The target was a sulfofructose kinase from Xanthobacteraceae, possibly a single domain of it. The site was an arginine-rich surface formed by a helix, the following loop and a short strand.

Target sequence: MAHVLIAGSINVDRLWRLAGPLAAGGRVTHGGTELRIGGGGFGTGATLLALGHHVTLVTTLSTDDAGRACLEALSRLRFDVRHVRLTEAPTVPLEIFIDPSGERTILAPATTEARRLTALPPATVDMAYVNVRRAEPGLLAELAGRTRVVAQVPLEAGEHRPAEILVASASDHAFPSGEGALRQARQIGSPALSALVLTDGARPVEVCDDAGRSGVPVAPLTRPMDTTGAGDVFAAGLIDGLLRGAPAVAAVRRGNEIAARFLADRRAFWHDPVLSLSPVLRAEPR

Starting design, a 92-residue minibinder: GDDDDDAEESRRYFDLYGQQGIIRMVESLTDEQKEELADLIFSNLSEEDREALRENYSDVRDVALVVLSQGLLTGEQAEEVVDLMRELRAEN

Backbone model:
Amino acid sequence: MAHVLIAGSINVDRLWRLAGPLAAGGRVTHGGTELRIGGGGFGTGATLLALGHHVTLVTTLSTDDAGRACLEALSRLRFDVRHVRLTEAPTVPLEIFIDPSGERTILAPATTEARRLTALPPATVDMAYVNVRRAEPGLLAELAGRTRVVAQVPLEAGEHRPAEILVASASDHAFPSGEGALRQARQIGSPALSALVLTDGARPVEVCDDAGRSGVPVAPLTRPMDTTGAGDVFAAGLIDGLLRGAPAVAAVRRGNEIAARFLADRRAFWHDPVLSLSPVLRAEPR
Amino acid sequence: GDDDDDAEESRRYFDLYGQQGIIRMVESLTDEQKEELADLIFSNLSEEDREALRENYSDVRDVALVVLSQGLLTGEQAEEVVDLMRELRAEN
């Protein structure tokens, strides 16, 4: 068991199951809606807890009913929430539209996109995981000065993520081929960055380090399945491997293993009925 | 008992009343009664927990939710907090 600090978002996701495809200017009916806890801090944190680690969560939640419902869910899952900050700004859910083909359309509020990490506790931890869009200048450099850091490359341009390992998805970020990938990653992170880890769905995970570029295979899917959250679970497995003393390539293999186990049985890491916020938040439709 | 056992006893009060139950009990209190509840809670916390909660949670109803759900009090201390909430509520 290790102690991981996670600086990452907690979202309320409102899922709408559509009777047909969503079209601009059209009309479509829906079969109902569901509220779920989500966010990058949630998926990786819940998985690390399931792997037997202690997780301290640093995030902001609202004082409204939705924010408190998230706080209750996190507490029942055994997140350490002592450093979650409550604010009076209201929760604005992400609206997620799911059509019969499984296509997802996401409507994200501008306020969620503007959130900024402003403080970190002085606690000593074994590793920190940073998955935030924005942070106050200098905050993450101070963290990296006192602990090992794994960080997601943020969607927000101009942000720095000093870290031992940077993780990015090829769907979100384009990195140069060859030696240029690690060089660009070091500009985002620091010259001390040991590796860039590039995920690309079912294609091999690329590890870019001083030894070159290594492809780590991803287990093929045996059937169509919901892959939502696999990236967050991969990050947890990567962190677990690093905490065990594995080098980057072996830790990535651990990440792929944990993600594959999650995809085979989502309840192994995430107890799906407990993740619903609907029983607490909504008046039932009549 | 063991620290884990005490934490689990404290969490049972959270399970018994639920979030809404705790919120309703604390919201029924006057400002003076809330101060009395806060004094009891904070006097029983470790210095580290007191500092963290004071930094991050400004409302005593949220402090009560966190201390019970996180098992930051012994079972006896959690019982004292719950008993005080009920006693103060009954005075209104």
């Amino acid at each position: 068991m290790a102690h991981v600090l996670i600086a990452g978002s907690i979202n309320v996701d409102r899922l709408w199951r559509l009777a047909g495809p969503l079209a601009a200017g059209g009309r479509v009916t829906h079969g109902g809606t569901e509220l779920r806890i989500g966010g990058g801090g949630f998926g990786t944190g819940a998985t690390l807890l399931a792997l037997g680690h202690h997780v301290t969560l640093v995030t902001t939640l609202s004082t409204d009913d939705a924010g408190r419902a998230c706080l209750e869910a996190l507490s029942r899952l055994r997140f350490d929430v002592r450093h979650v900050r409550l604010t009076e700004a209201p929760t604005v859910p992400l609206e997620i539209f799911i059509d019969p083909s499984g296509e997802r359309t996401i409507l994200a509020p501008a306020t969620t996109e503007a959130r900024r990490l402003t403080a970190l506790p002085p606690a000593t931890v074994d590793m920190a995981y940073v998955n935030v869009r924005r942070a106050e200048p200098g905050l993450l450099a101070e963290l990296a000065g006192r602990t090992r850091v794994v960080a997601q490359v943020p969607l927000e341009a101009g942000e720095h993520r000093p870290a031992e390992i940077l993780v990015a998805s090829a769907s979100d970020h384009a990195f140069p081929s060859g030696e240029g990938a690690l060089r660009q990653a070091r500009q985002i992170g620091s010259p001390a960055l040991s590796a860039l880890v590039l995920t690309d769905g079912a294609r091999p995970v690329e590890v870019c380090d001083d030894a070159g570029r290594s492809g780590v295979p991803v287990a093929p899917l045996t059937r169509p399945m919901d892959t939502t959250g696999a990236g967050d679970v991969f990050a947890a497995g990567l962190i677990d491997g690093l905490l065990r003393g594995a080098p980057a390539v072996a830790a990535v293999r651990r990440g792929n293993e944990i993600a594959a186990r999650f995809l085979a049985d989502r309840r192994a890491f995430w107890h799906d009925p407990v993740l619903s916020l609907s029983p607490v938040l909504r008046a039932e439709p009549r | 008992g063991d620290d884990d056992d005490d934490a689990e006893e404290s969490r049972r009060y959270f399970d018994l009343y639920g979030q809404q139950g705790i919120i309703r009990m604390v919201e029924s209190l006057t400002d003076e009664q809330k101060e009395e509840l806060a004094d009891l809670i904070f006097s029983n916390l470790s210095e580290e927990d007191r500092e963290a909660l004071r930094e991050n949670y400004s409302d005593v109803r949220d402090v009560a939710l966190v201390v019970l759900s996180q098992g930051l009090l012994t079972g006896e201390q959690a019982e004292e907090v719950v008993d005080l909430m009920r006693e103060l509520r009954a005075e209104n």

All structures and outcomes were computed, with the predicted complexes judged at their interface, and nothing was measured. Each step altered the template, meaning the best design so far.

The binder carrying R61K was predicted to outperform the starting design and became the template. Both side chains, in the binder's fifth helix, put a positive charge near target R68, so the contacts did not explain the gain.

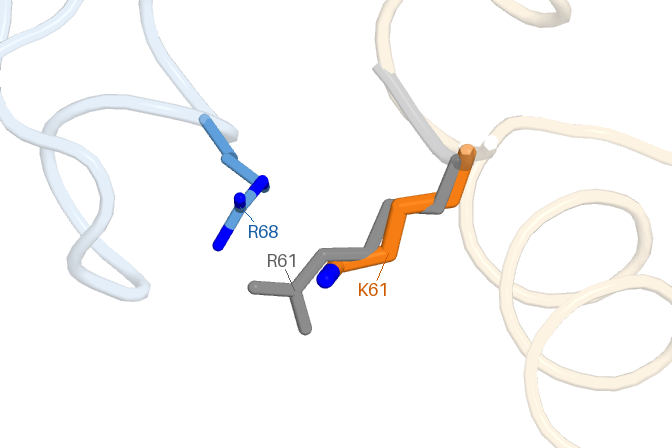
R61K beside target R68, with the old side chain gray, the new one orange and target residues blue. In every panel, a dashed line is a polar contact in that particular model; the description keeps to bonds found in a majority of the models.

Introduced into the template, F14M+Q70H produced a large loss in predicted binding and was discarded. Binder F14, in the first helix, had rested against target R76, while binder Q70 hydrogen-bonded to the backbone of target F79 and V81. The variant could not be placed reliably, leaving the responsible substitution unknown.

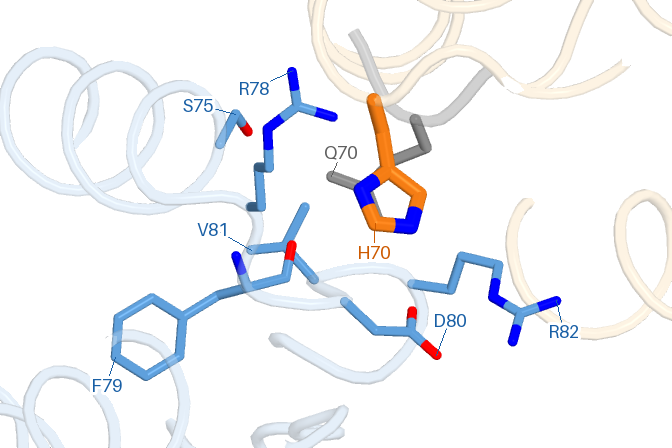
Q70H with target F79, D80 and V81.

Q19M+Q20K+L53I improved predicted binding and was kept. In the binder's second helix, M19 gave up glutamine's hydrogen bond to the target R68 backbone but lay along R68, A69 and E72, bonding to E72 through its own backbone. Binder K20 only grazed target V280, and I53, like leucine, leaned on target R82. Binder F14 also reached target S75, while the bridge from binder E55 to target R85 lapsed. No substitution could be credited alone.

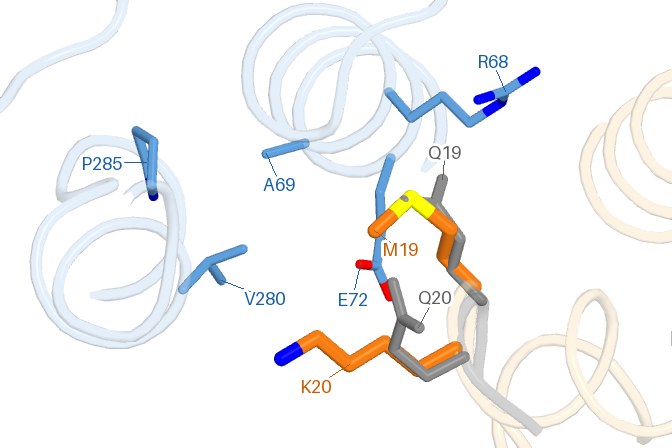
Q19M+Q20K with target R68, A69, E72 and V280.

The design with N56S+Y57W fell far below the template in predicted binding and was dropped. Binder N56 and Y57, where the fourth helix ran into a loop, had hydrogen-bonded to the target backbone at R82 and at V81 and V84, respectively. Shortening one and enlarging the other may have broken that fit, but no trustworthy placement emerged.

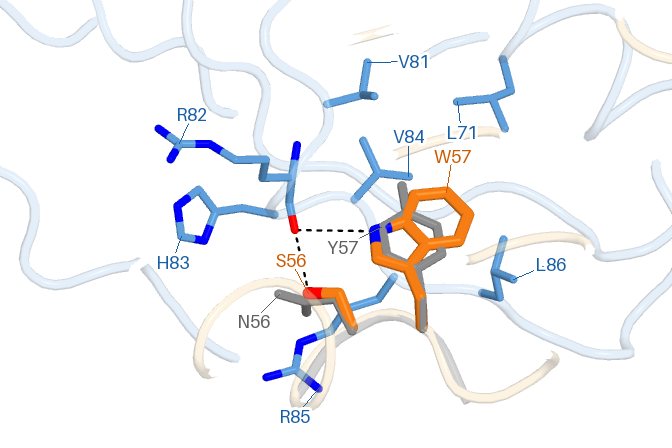
N56S+Y57W with target V81 through L86.

I23Y+L88Y brought a predicted gain in binding and was carried forward. Binder I23 had scarcely reached target R68, whereas the longer tyrosine lay against it and formed a hydrogen bond. Binder Y57 and L65 also met target L71, and binder V66 met target V81. Position 88 made no lasting contact either way, so Y23 was the likelier contributor, though it was not tested alone.

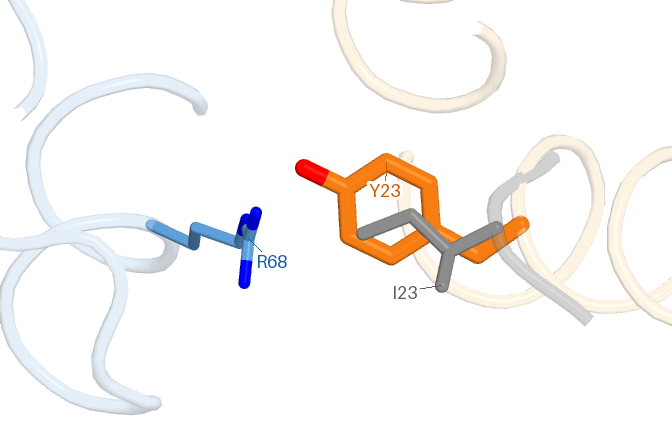
I23Y with target R68.

E55R had essentially no effect on predicted binding and was not adopted. Binder E55 had regained its salt bridge with target R85 in the template, and arginine made no stable contact. The bridge therefore appeared dispensable.

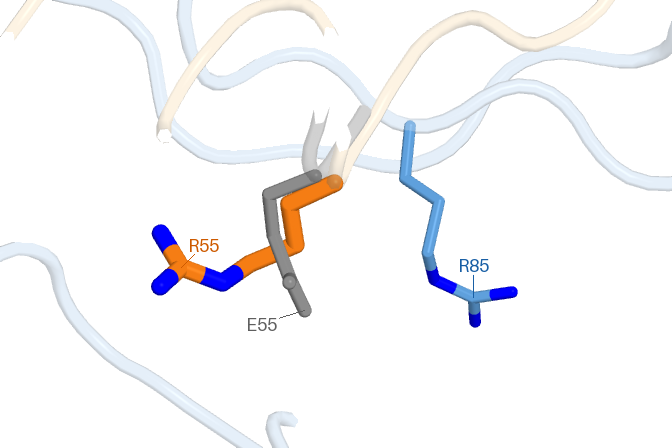
E55R with target R85.

With F14E, the binder was predicted to underperform the template by a wide margin, and the substitution was rejected. The ring had covered target E72, S75 and R76, while glutamate held none of them, perhaps being too polar and repelled by E72. The hydrogen bonds from binder M19 and Y23 disappeared too.

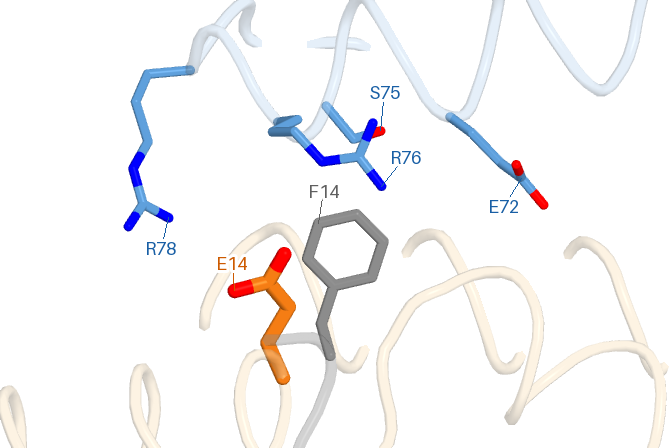
F14E with target E72, S75, R76 and R78.

I53T produced a loss in modelled binding and was set aside. Leucine and isoleucine at this fourth-helix position had both touched target R82, but threonine did not, suggesting a need for a larger nonpolar side chain.

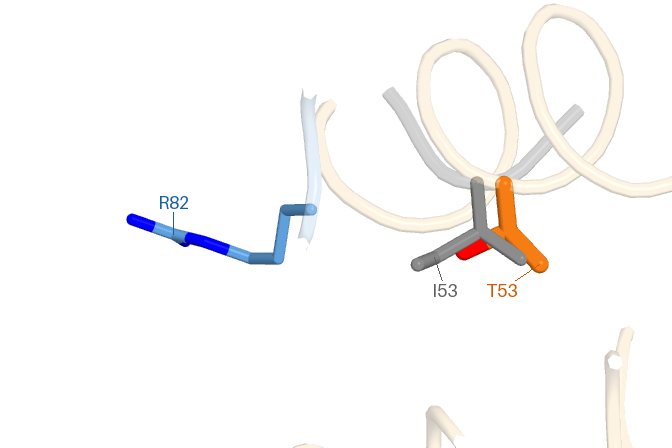
I53T with target R82.

Y23H+D62W+V66Q severely impaired predicted binding, leaving the template unchanged. Binder H23 lost the hydrogen bond to target R68, and W62 traded aspartate's salt bridge with that arginine for contact with target T63, R68 and L71. Binder Q66 only brushed target V81, where valine had sat snugly. Losing polar partners for R68 plausibly mattered, although the effects were inseparable.

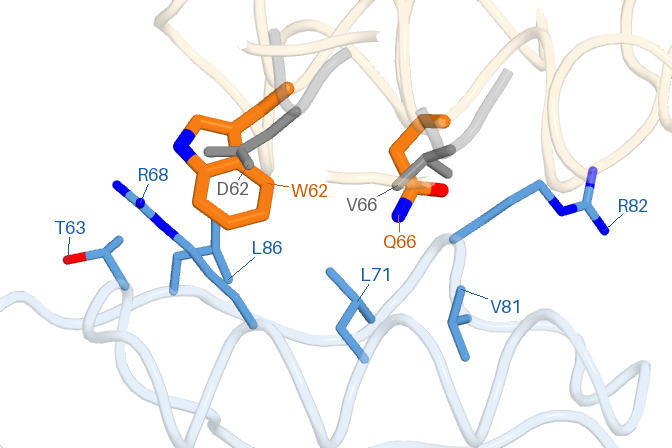
D62W+V66Q with target T63, R68, L71, V81 and L86.

The N56Q variant ranked far behind the template in predicted binding and was discarded. Binder Q56 still touched target H83 but lost V84 and the hydrogen bond to the R82 backbone. The amide was unchanged, so the extra methylene probably carried it out of register.

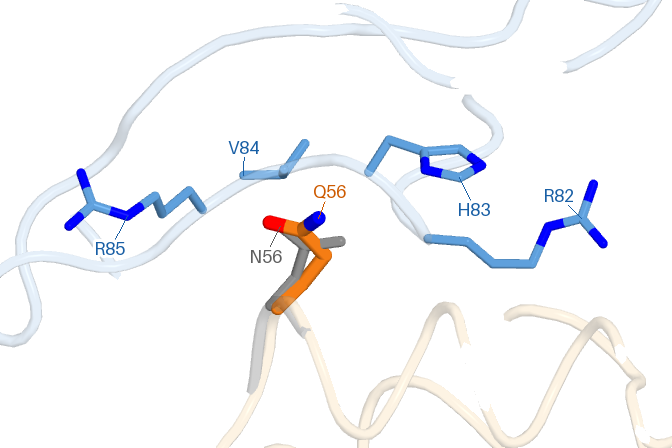
N56Q with target R82, H83 and V84.

F14R+M19H+Y57W caused a large drop in computed binding and was not kept. It replaced the binder's nonpolar cover on the target helix and removed the tyrosine that bonded to the backbone of target V81 and V84. No dependable arrangement was predicted, so the damage could not be apportioned.

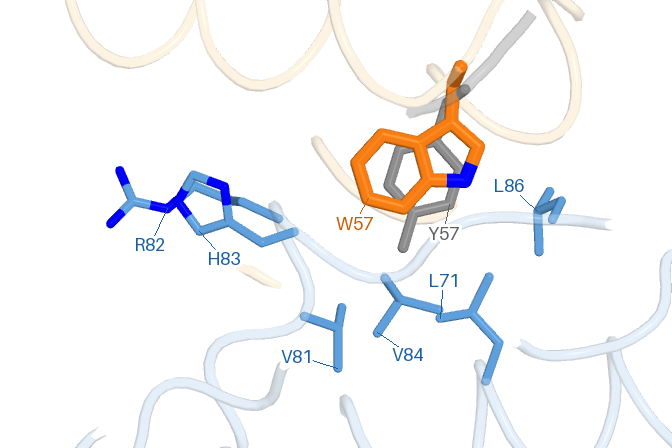
Y57W with target L71, V81, R82, V84 and L86.

L72I left predicted binding about the same, and the template stood. Leucine in this binder loop had touched target R82 and isoleucine did not, implying that the contact contributed little.

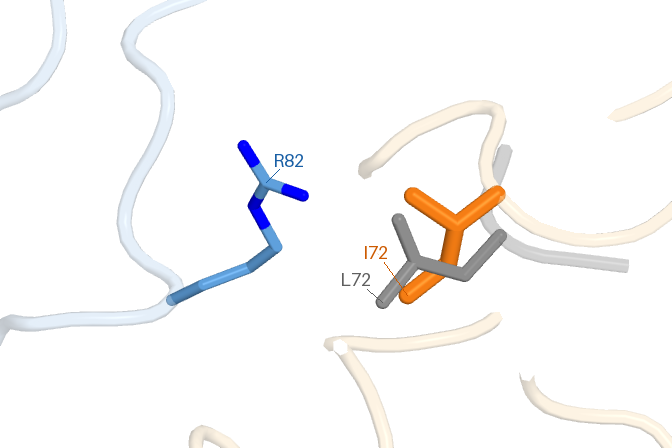
L72I with target R82.

The binder bearing K61Q+L65W+V66S was predicted to bind far less well than the template and was dropped. Binder Q61 removed the like charge near target R68, and W65 reached target V81 as well as L71, but S66 lost V81. Binder F14, I53 and Y57 also lost contacts, possibly because the bulky tryptophan shifted the interface.

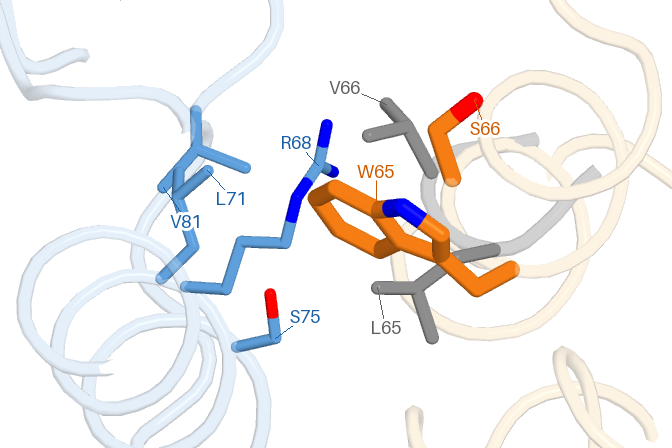
L65W+V66S with target R68, L71, S75 and V81.

S69G+Q70E+L72I produced a predicted loss in binding and was rejected. Binder G69 lacked the hydroxyl that had bonded to target S75. Binder E70 kept the hydrogen bond to the target V81 backbone but lost the one to F79 and brought negative charge near D80. Binder I72 touched target R82 here. Since L72I alone had been neutral, the other substitutions were the likelier causes.

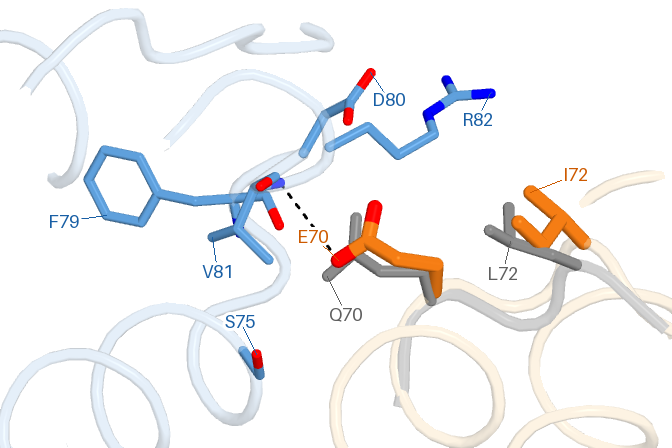
S69G+Q70E+L72I with target S75, F79, D80, V81 and R82.

E48L+A52F weakened predicted binding and was not retained. Both original fourth-helix residues had made only glancing contact with target R82. Binder L48 made none, while F52 pressed against target R82 and H83 and binder I53 lost its hold on R82. The ring may have displaced a useful contact, though removing glutamate near the arginine could also have hurt.

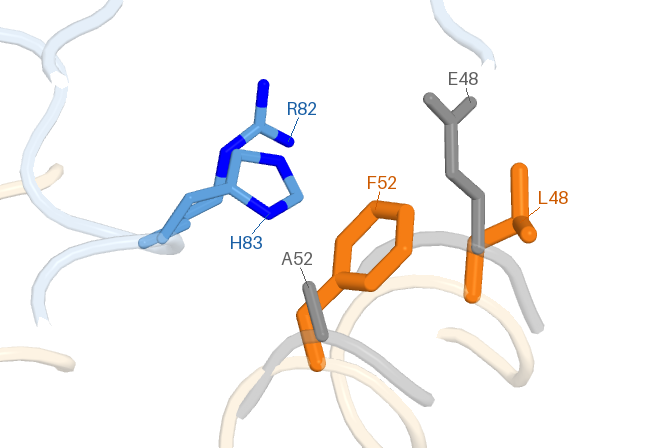
E48L+A52F with target R82 and H83.

The best design overall carried Q19M+Q20K+I23Y+L53I+R61K+L88Y. It was predicted to bind far better than the start, with a confidently modelled interface.

Final sequence: GDDDDDAEESRRYFDLYGMKGIYRMVESLTDEQKEELADLIFSNLSEEDREAIRENYSDVKDVALVVLSQGLLTGEQAEEVVDLMREYRAEN

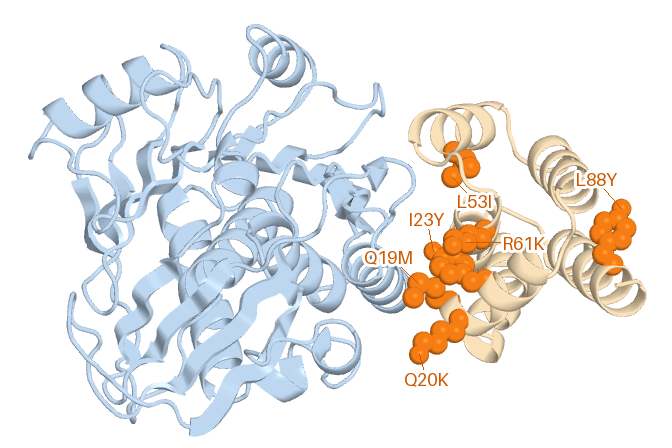
The final complex, with the target pale blue, the binder pale orange and side chains differing from the start as orange spheres.

The predictions favored nonpolar cover on the target helix and precise hydrogen bonds to the backbone beyond it. The clearest preferences, from single substitutions, were binder F14 over target E72, S75 and R76, N56 at the target R82 backbone, a sizeable aliphatic residue at binder position 53, and lysine over arginine at 61. Combined substitutions gave less certain support to binder Y57 and Q70 as backbone partners, Y23 and D62 around target R68, M19 along the helix, L65 and V66 against target L71 and V81, and S69 at target S75. Binder D49 bridged to target R82 but was never varied, while positions 55 and 72 each tolerated a replacement.

The predictions argued against charge at binder position 14, a small polar residue at 53 and a longer amide at 56. Every variant adding bulk at 52, 57, 62 or 65 also fared worse, although always alongside other substitutions.